# Fitting a nanobody to an Inquilinus limosus protein

The target is a PH domain-containing protein from Inquilinus limosus MP06, possibly just one domain of it: MPDFKHTPEQARAAWVAALRSDAYQQSQGALRDVNYHTEKSSFCCLGVACDVFLKLEGRGEWDCDDYFVVGDYDSSTALPDPVAEWLGLSSSLGRLTEEIDYNSIRVARDLTDLNDSAKYSFGDIADLIEGGKVALSHIPARNQ

The starting binder is a nanobody: EVQLVESGGGLVQAGGSLRLSCVASGIIDNIDFMAWYRQPPGNERDWVATIIADDTTYADSVKGRFTVSRDNAKNTLYLQMNSLEPEDTATYYCWDLLYDIWGQGTLVTVSS

Predicted structure:
């Protein structure tokens, strides 16, 4: 894989900053959702990560169906593998280190559950990422 | 209205120093998520440095020689360039990533 310009720690810091900013409107389900009437875009928390990847690494693109495409990888609902690797995540859905109970009988296991079902705000999700609550993976390039 | 304005470019001899400024205004009311790029003559824009809140990252080619700093009171981003080399000759741009706004650029020429 090509070298990334930023370390996973820097990538996650950028993602947190973007989630805390007013630049991205939150939505649920897909990575990106374009309102055809207003032409404004909204994003789930993973979609914000994809857009930050595009800006910081100069790689990838949103296609006409709102898939995020990086080389041979694409997705409309989860992180393409290169984006998950860039962030140092163990999962393309942002698996949590521990399940989170968000009502009397339901749990969230990943960031998609938090964003889509538990209706966590981007600020809440940013706090979890910064607090080490999203499961990380080893990053072989860092040890090489 | 112009929202990012770079300045401080000019002619300098190899081994010299320059400090570039990037003043933000309008919709850009903070400079927490910014980058410096440069475009050498006849080439594409190359990444130089990124600032994310208080964290800075540099391209390998400038690491140790260039330093990003900012003055939030003046809404101004700085690029201190030391030990300049002829290959640093380029037009330097600042970029606000959140709003996707570029400045007009400032030319730096490093003579041998």
């Amino acid at each position: 894989m090509p070298d990334f310009k930023h370390t996973p720690e820097q990538a996650r810091a950028a993602w947190v900053a973007a989630l805390r900013s007013d630049a991205y409107q939150q939505s649920q389900g897909a990575l990106r959702d374009v309102n055809y009437h207003t032409e404004k875009s909204s994003f789930c928390c993973l979609g914000v990560a994809c857009d930050v990847f595009l800006k910081l690494e100069g790689r990838g693109e949103w296609d006409c169906d709102d898939y995020f495409v990086v080389g041979d990888y694409d997705s409309s609902t989860a992180l393409p593998d290169p984006v998950a690797e860039w962030l140092g995540l163990s999962s393309s859905l942002g698996r949590l280190t521990e399940e989170i109970d968000y009502n009397s009988i339901r749990v969230a296991r990943d960031l998609t559950d938090l964003n889509d079902s538990a209706k966590y705000s981007f600020g809440d999700i940013a706090d979890l990422i910064e607090g080490g609550k999203v499961a990380l993976s080893h990053i072989p390039a860092r040890n090489q | 209205e112009v929202q990012l304005v770079e300045s401080g470019g000019g002619l300098v001899q190899a081994g010299g120093s320059l400090r570039l400024s990037c003043v933000a205004s309008g919709i850009i009311d903070n400079i927490d998520f910014m980058a410096w790029y440069r475009q050498p003559p006849g080439n594409e824009r190359d990444w130089v440095a990124t600032i994310i809140a208080d964290d800075t990252t540099y391209a390998d080619s400038v690491k140790g020689r260039f330093t990003v700093s900012r003055d939030n009171a003046k809404n101004t981003l700085y690029l201190q360039m030391n030990s300049l080399e002829p290959e640093d000759t380029a037009t330097y741009y600042c970029w606000d990533l959140l709003y996707d706004i570029w400045g007009q650029g400032t030319l730096v020429t490093v003579s041998s």

The site comprises the target's helical residues Gln10, Ala13, Ala14, Ala17, Ala18, Lys55 and Leu56, and its loop residues Lys5, His6 and Ser21 through Tyr24. Numbering is sequential along each chain, with no antibody scheme.

Every structure and outcome here, however plausible, is computed rather than measured. Each candidate is built from, and compared with, the parent: the best design so far.

## The helical surface

True or false: the T57F+L97Q candidate binds less tightly than the parent.

Result: true, it is predicted to bind less tightly. In the parent, Thr57 hydrogen-bonds to target Gln10, while Leu97 rests against target Lys55 and Leu56 and makes a backbone hydrogen bond to that lysine. Phenylalanine lacks threonine's hydroxyl, and glutamine puts a polar group where a hydrophobic one sat. Either could hurt, but the candidate cannot be placed reliably.

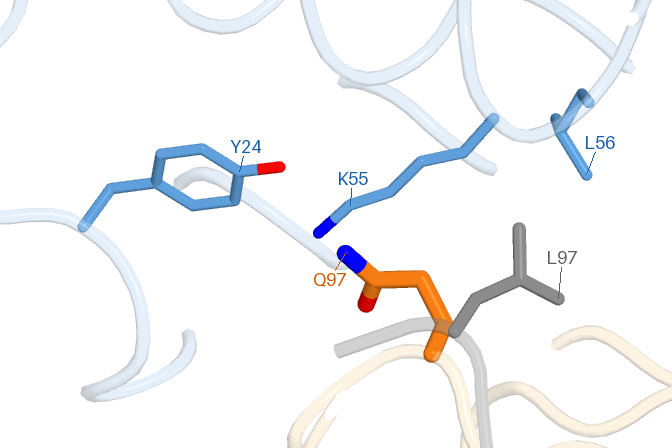
L97Q is overlaid on the parent's pose, with the old side chain gray, the new one orange and target Tyr24, Lys55 and Leu56 blue. Throughout, dashed lines are the polar contacts of just the one model drawn; the discussion ignores those that don't recur across predictions.

What does F33R+I52V+L97Q do to the strength of the complex?

Result: it weakens the modelled complex, leaving its geometry uncertain. The parent's Phe33, Ile52 and Leu97 together cover target Ala13, Ala14 and Leu56. A charge, a shorter side chain and an amide may each suit that nonpolar patch poorly.

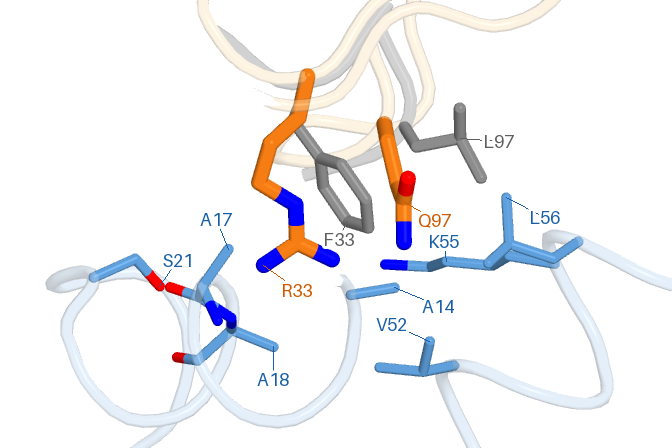
L97Q and F33R are overlaid on the parent's pose near target Ala14, Ala17, Lys55 and Leu56.

Frankly, is I28N+F33Y bad news for binding?

Result: no, good news: predicted binding rises sharply, and this becomes the parent. Binder position 28 has no stable contact before or after. Phe33 lay against target Ala14, whereas Tyr33 meets target Ala17, and binder Ile52 also leaves Ala14. Tyrosine's hydroxyl may reposition the ring along the helix, though neither swap is tested alone.

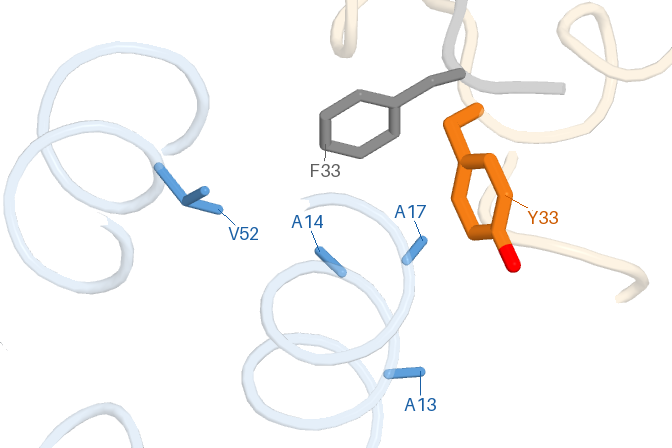
F33Y appears beside target Ala13, Ala14 and Ala17.

## Around target Lys55 and Gln10

Does the L97R+D100S candidate bind less well than the parent?

Result: yes, far less well in the prediction. The parent's Leu97 contacts target Lys55 and Leu56, and its Asp100 lies against the same lysine. No trustworthy arrangement emerges afterwards, but adding a positive charge and removing a negative one beside a lysine is plausibly unfavorable.

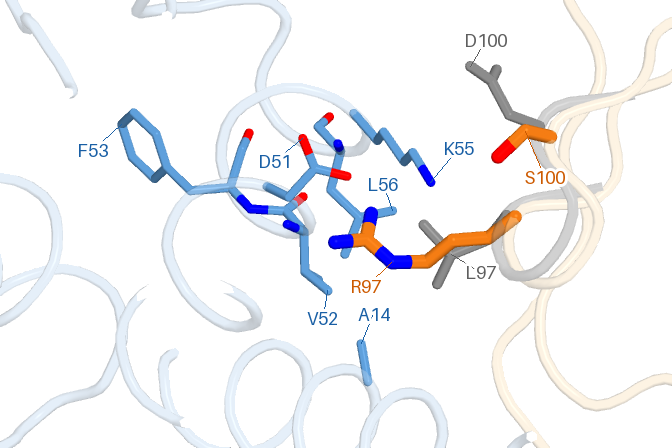
L97R+D100S is overlaid on the parent's pose near target Asp51, Lys55 and Leu56.

Does D55A+D100E weaken or strengthen the association?

Result: it greatly weakens the computed association. The parent's Asp55 hydrogen-bonds to target Gln10, which alanine's side chain cannot do. Glutamate keeps the charge of binder Asp100 but may be too long to fit beside target Lys55. The new contacts are too uncertain to test either idea.

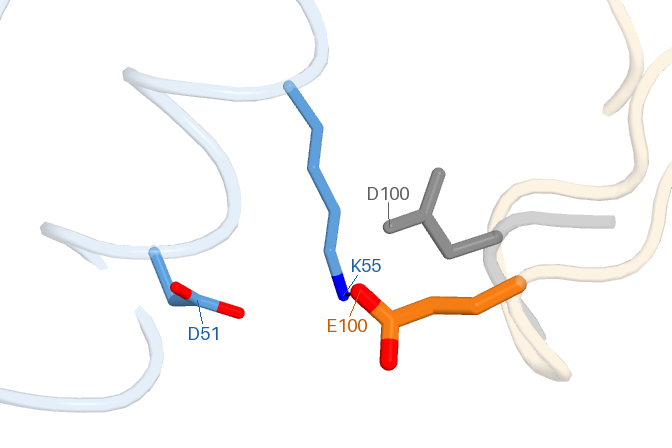
D100E appears with target Asp51 and Lys55.

## The alanine patch and its edges

Should we prioritize N28I+Y33F+A53L when choosing binders to make?

Result: no, expected binding falls. Two swaps restore starting residues: Ile28 still has no lasting contact, while Phe33 spreads over target Ala13, Ala14 and Ala17, where tyrosine met only Ala17. Binder position 53, previously unengaged, now grazes target Ala13. Broader contact evidently need not help, and these contacts do not explain the decline.

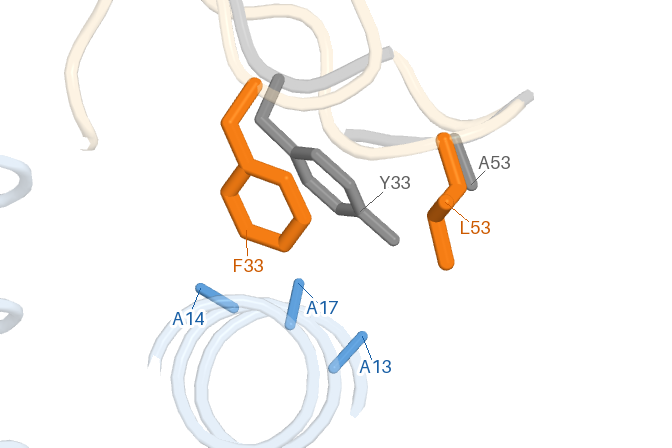
Y33F and A53L appear with target Ala13, Ala14 and Ala17.

True or false: D54G+T57S+L98I binds less tightly than the parent.

Result: false, it is predicted to bind more tightly, and all three swaps carry forward. Ser57 keeps threonine's hydrogen bond to target Gln10, Ile98 covers target Ala17 and Ala18 as leucine did, and position 54 stays unengaged. Elsewhere, binder Ile52 regains target Ala14, and binder Asp55 gains a backbone hydrogen bond to target Gln10. Flexible glycine might let CDR2 settle better, but its share is not isolated.

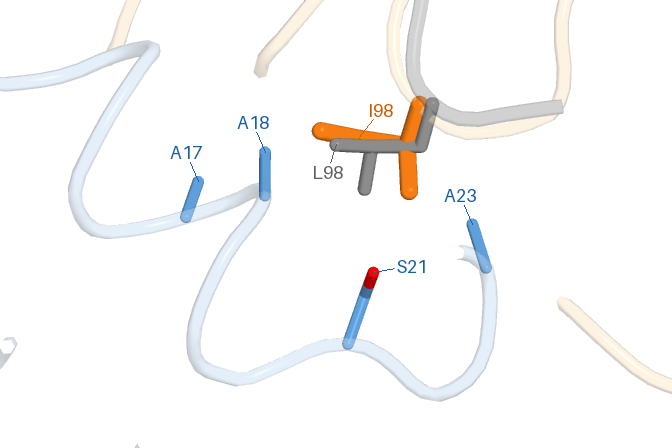
L98I appears beside target Ala17, Ala18, Ser21 and Ala23.

What does I52H+T56Y do to the strength of the complex?

Result: the modelled complex is much weaker, with no dependable placement. The parent's Ile52 nestles among target Gln10, Ala13, Ala14 and Leu56, while Thr56 only brushes Gln10. A polar histidine ring may fit this largely nonpolar spot badly, and tyrosine may add crowding.

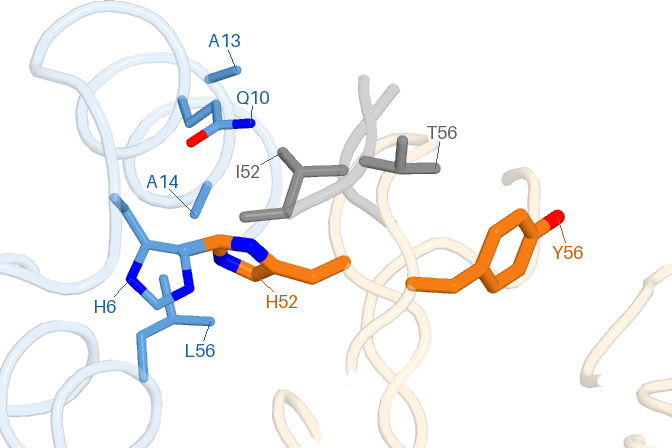
I52H+T56Y appears with target Gln10, Ala13, Ala14 and Leu56.

Honestly, is T50Q+D55Y bad news for binding?

Result: yes, predicted binding suffers badly. The parent's Thr50 hydrogen-bonds to target His6, and its Asp55 sits against target Gln10 with a backbone hydrogen bond. Both replacements are larger and may disrupt these close polar pairings, although their own contacts remain unresolved.

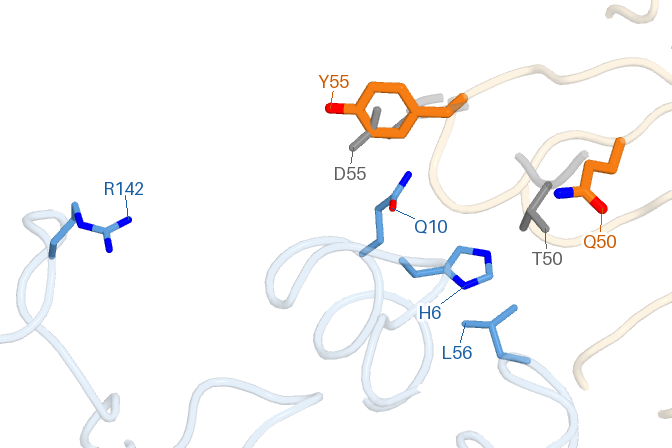
T50Q+D55Y appears with target His6, Gln10, Leu56 and Arg142.

Does Y33D+I98V bind less well than the parent?

Result: yes, computed binding is far poorer. The parent's Tyr33 leans on target Ala17, and its Ile98 on Ala17 and Ala18. Asp33 merely skims Ala17, while Val98 makes only glancing contacts with target Ala17, Ser21, Ala23 and Lys55. Binder Leu97 also loses that lysine. Smaller side chains, one of them charged, probably cover the alanines inadequately.

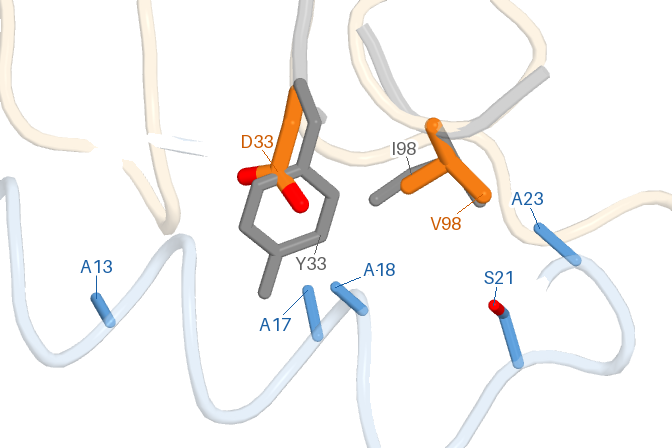
Y33D+I98V appears with target Ala17, Ala18, Ser21 and Ala23.

## CDR3 and the neighboring target loop

Does D29A+L97F weaken or strengthen the association?

Result: it strengthens the predicted association, giving a new parent. Binder position 29 makes no consistent contact either way. Like leucine, Phe97 touches target Ala14 and Leu56, but it trades packing against target Lys55 for a backbone hydrogen bond. Binder Ile98 gains such a bond too, and binder Tyr99 now meets target Asp22 and hydrogen-bonds to its backbone.

Meanwhile, binder Ile52 loses target Leu56, and binder Asp55 loses its backbone bond to target Gln10. The larger ring may reseat CDR3 favorably, though D29A could contribute.

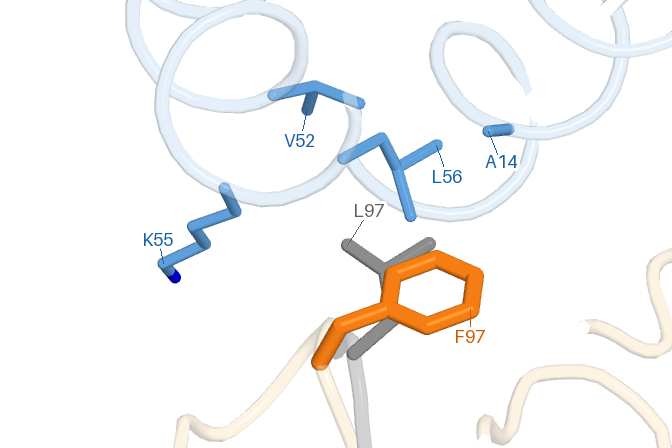
L97F appears with target Ala14, Val52, Lys55 and Leu56.

Should N28L+I98P be a priority to make?

Result: no, expected binding drops steeply. Either residue at binder position 28 just grazes target Asp22. Pro98 loses isoleucine's hold on target Ala17 and Ala18 and its backbone hydrogen bond to target Lys55, only brushing Ala23, Tyr24 and Lys55. Proline restricts the backbone and lacks an amide hydrogen, which could explain the loss.

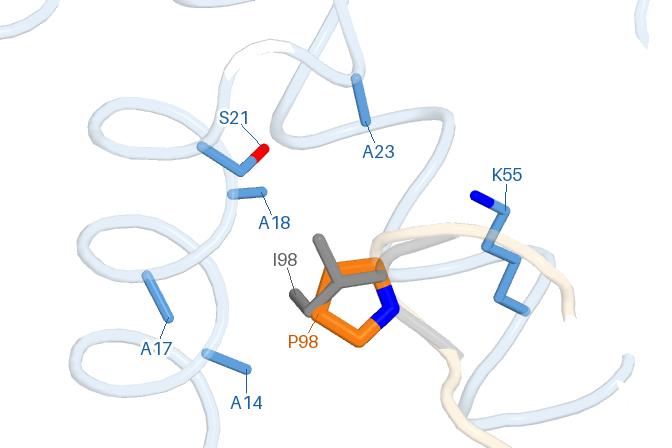
I98P appears with target Ala17, Ala18, Ala23 and Lys55.

True or false: S57I+Y99L binds less tightly than the parent.

Result: true, modelled binding is looser. Ile57 exchanges serine's hydrogen bond to target Gln10 for faint contacts with target Lys5, His6 and Gln10. The parent's Tyr99 lies along target Ser21, Asp22 and Ala23, hydrogen-bonding to Asp22, whereas Leu99 scarcely reaches Ala23. Binder Asp55, Phe97 and Ile98 also lose contacts. Both swaps remove hydroxyls that these polar edges seem to favor.

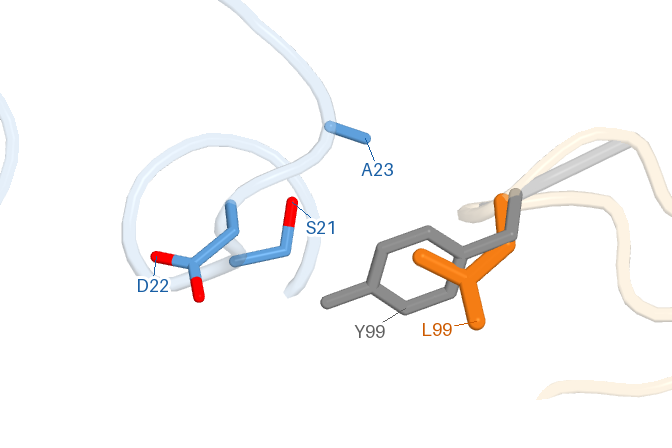
Y99L appears with target Ser21, Asp22 and Ala23.

## Around binder Ile52

What does I52T+I98L do to the strength of the complex?

Result: it weakens the predicted complex. Leu98 keeps isoleucine's contacts. Thr52 gains a hydrogen bond to target Gln10 but gives up target Ala13 and Ala14, and binder Asp100 leaves target Lys55. The new bond may not repay the lost packing, though the swaps' effects cannot be separated.

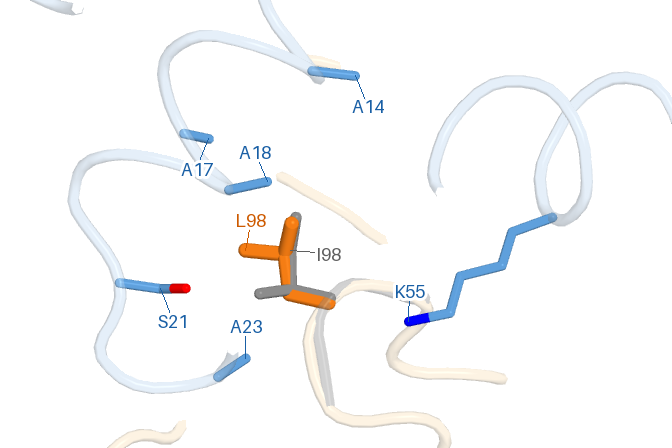
I98L appears with target Ala17, Ala18 and Lys55.

Plainly put, is I31V+A53E bad news for binding?

Result: no, neutral news: computed binding is about the same, and the parent stays. Neither position steadily engages the target before or after, which may explain the tolerance. Binder Asp55 gains a hydrogen bond to target Gln10, while Ile52 loses target Ala14 and Tyr99 loses its bond to the backbone of target Asp22.

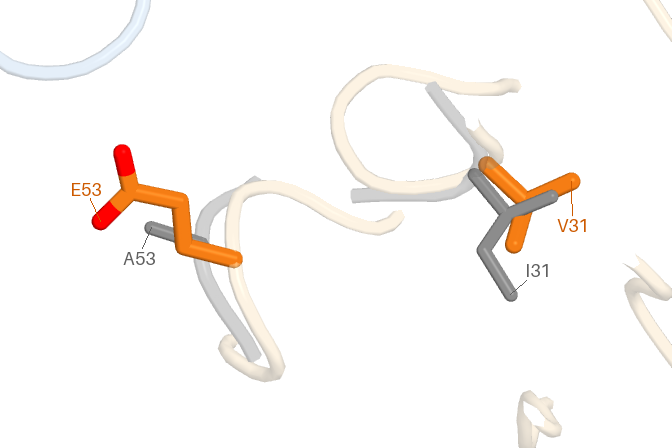
I31V+A53E appears with no target residue near enough to draw.

## The whole interface

The best design carries I28N+D29A+F33Y+D54G+T57S+L97F+L98I and is predicted to bind far better than the start, through a confidently modelled interface.

Its sequence is: EVQLVESGGGLVQAGGSLRLSCVASGINANIDYMAWYRQPPGNERDWVATIIAGDTSYADSVKGRFTVSRDNAKNTLYLQMNSLEPEDTATYYCWDFIYDIWGQGTLVTVSS

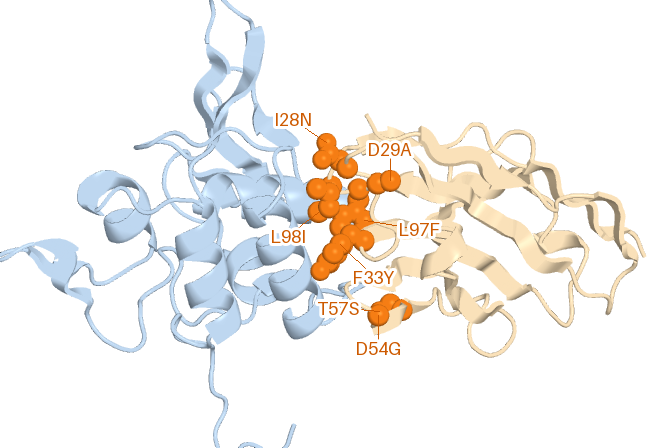
The final complex shows the target pale blue, the binder pale orange and the changed side chains as orange spheres.

What does this target want? The predictions favor a nonpolar center on the binder: aromatic Tyr33 and Phe97, with aliphatic Ile52 and Ile98, covering the target's helical alanines and Leu56. Target Lys55 is met by binder Trp95 and Asp100, and by backbone hydrogen bonds from positions 97 and 98.

At the edges they favor hydroxyl-bearing side chains: Thr50 for target His6, Ser57 for target Gln10 and Tyr99 for target Asp22. Binder Trp47 rests on target Lys5 and His6, and binder Asp55 on target Gln10.

Because the swaps come in groups, the cautions are inferences. The predictions disfavor charged, strongly polar or smaller residues in the binder's center, proline at 98, added bulk at 50 and 55, and purely hydrophobic replacements for its hydrogen-bonding side chains.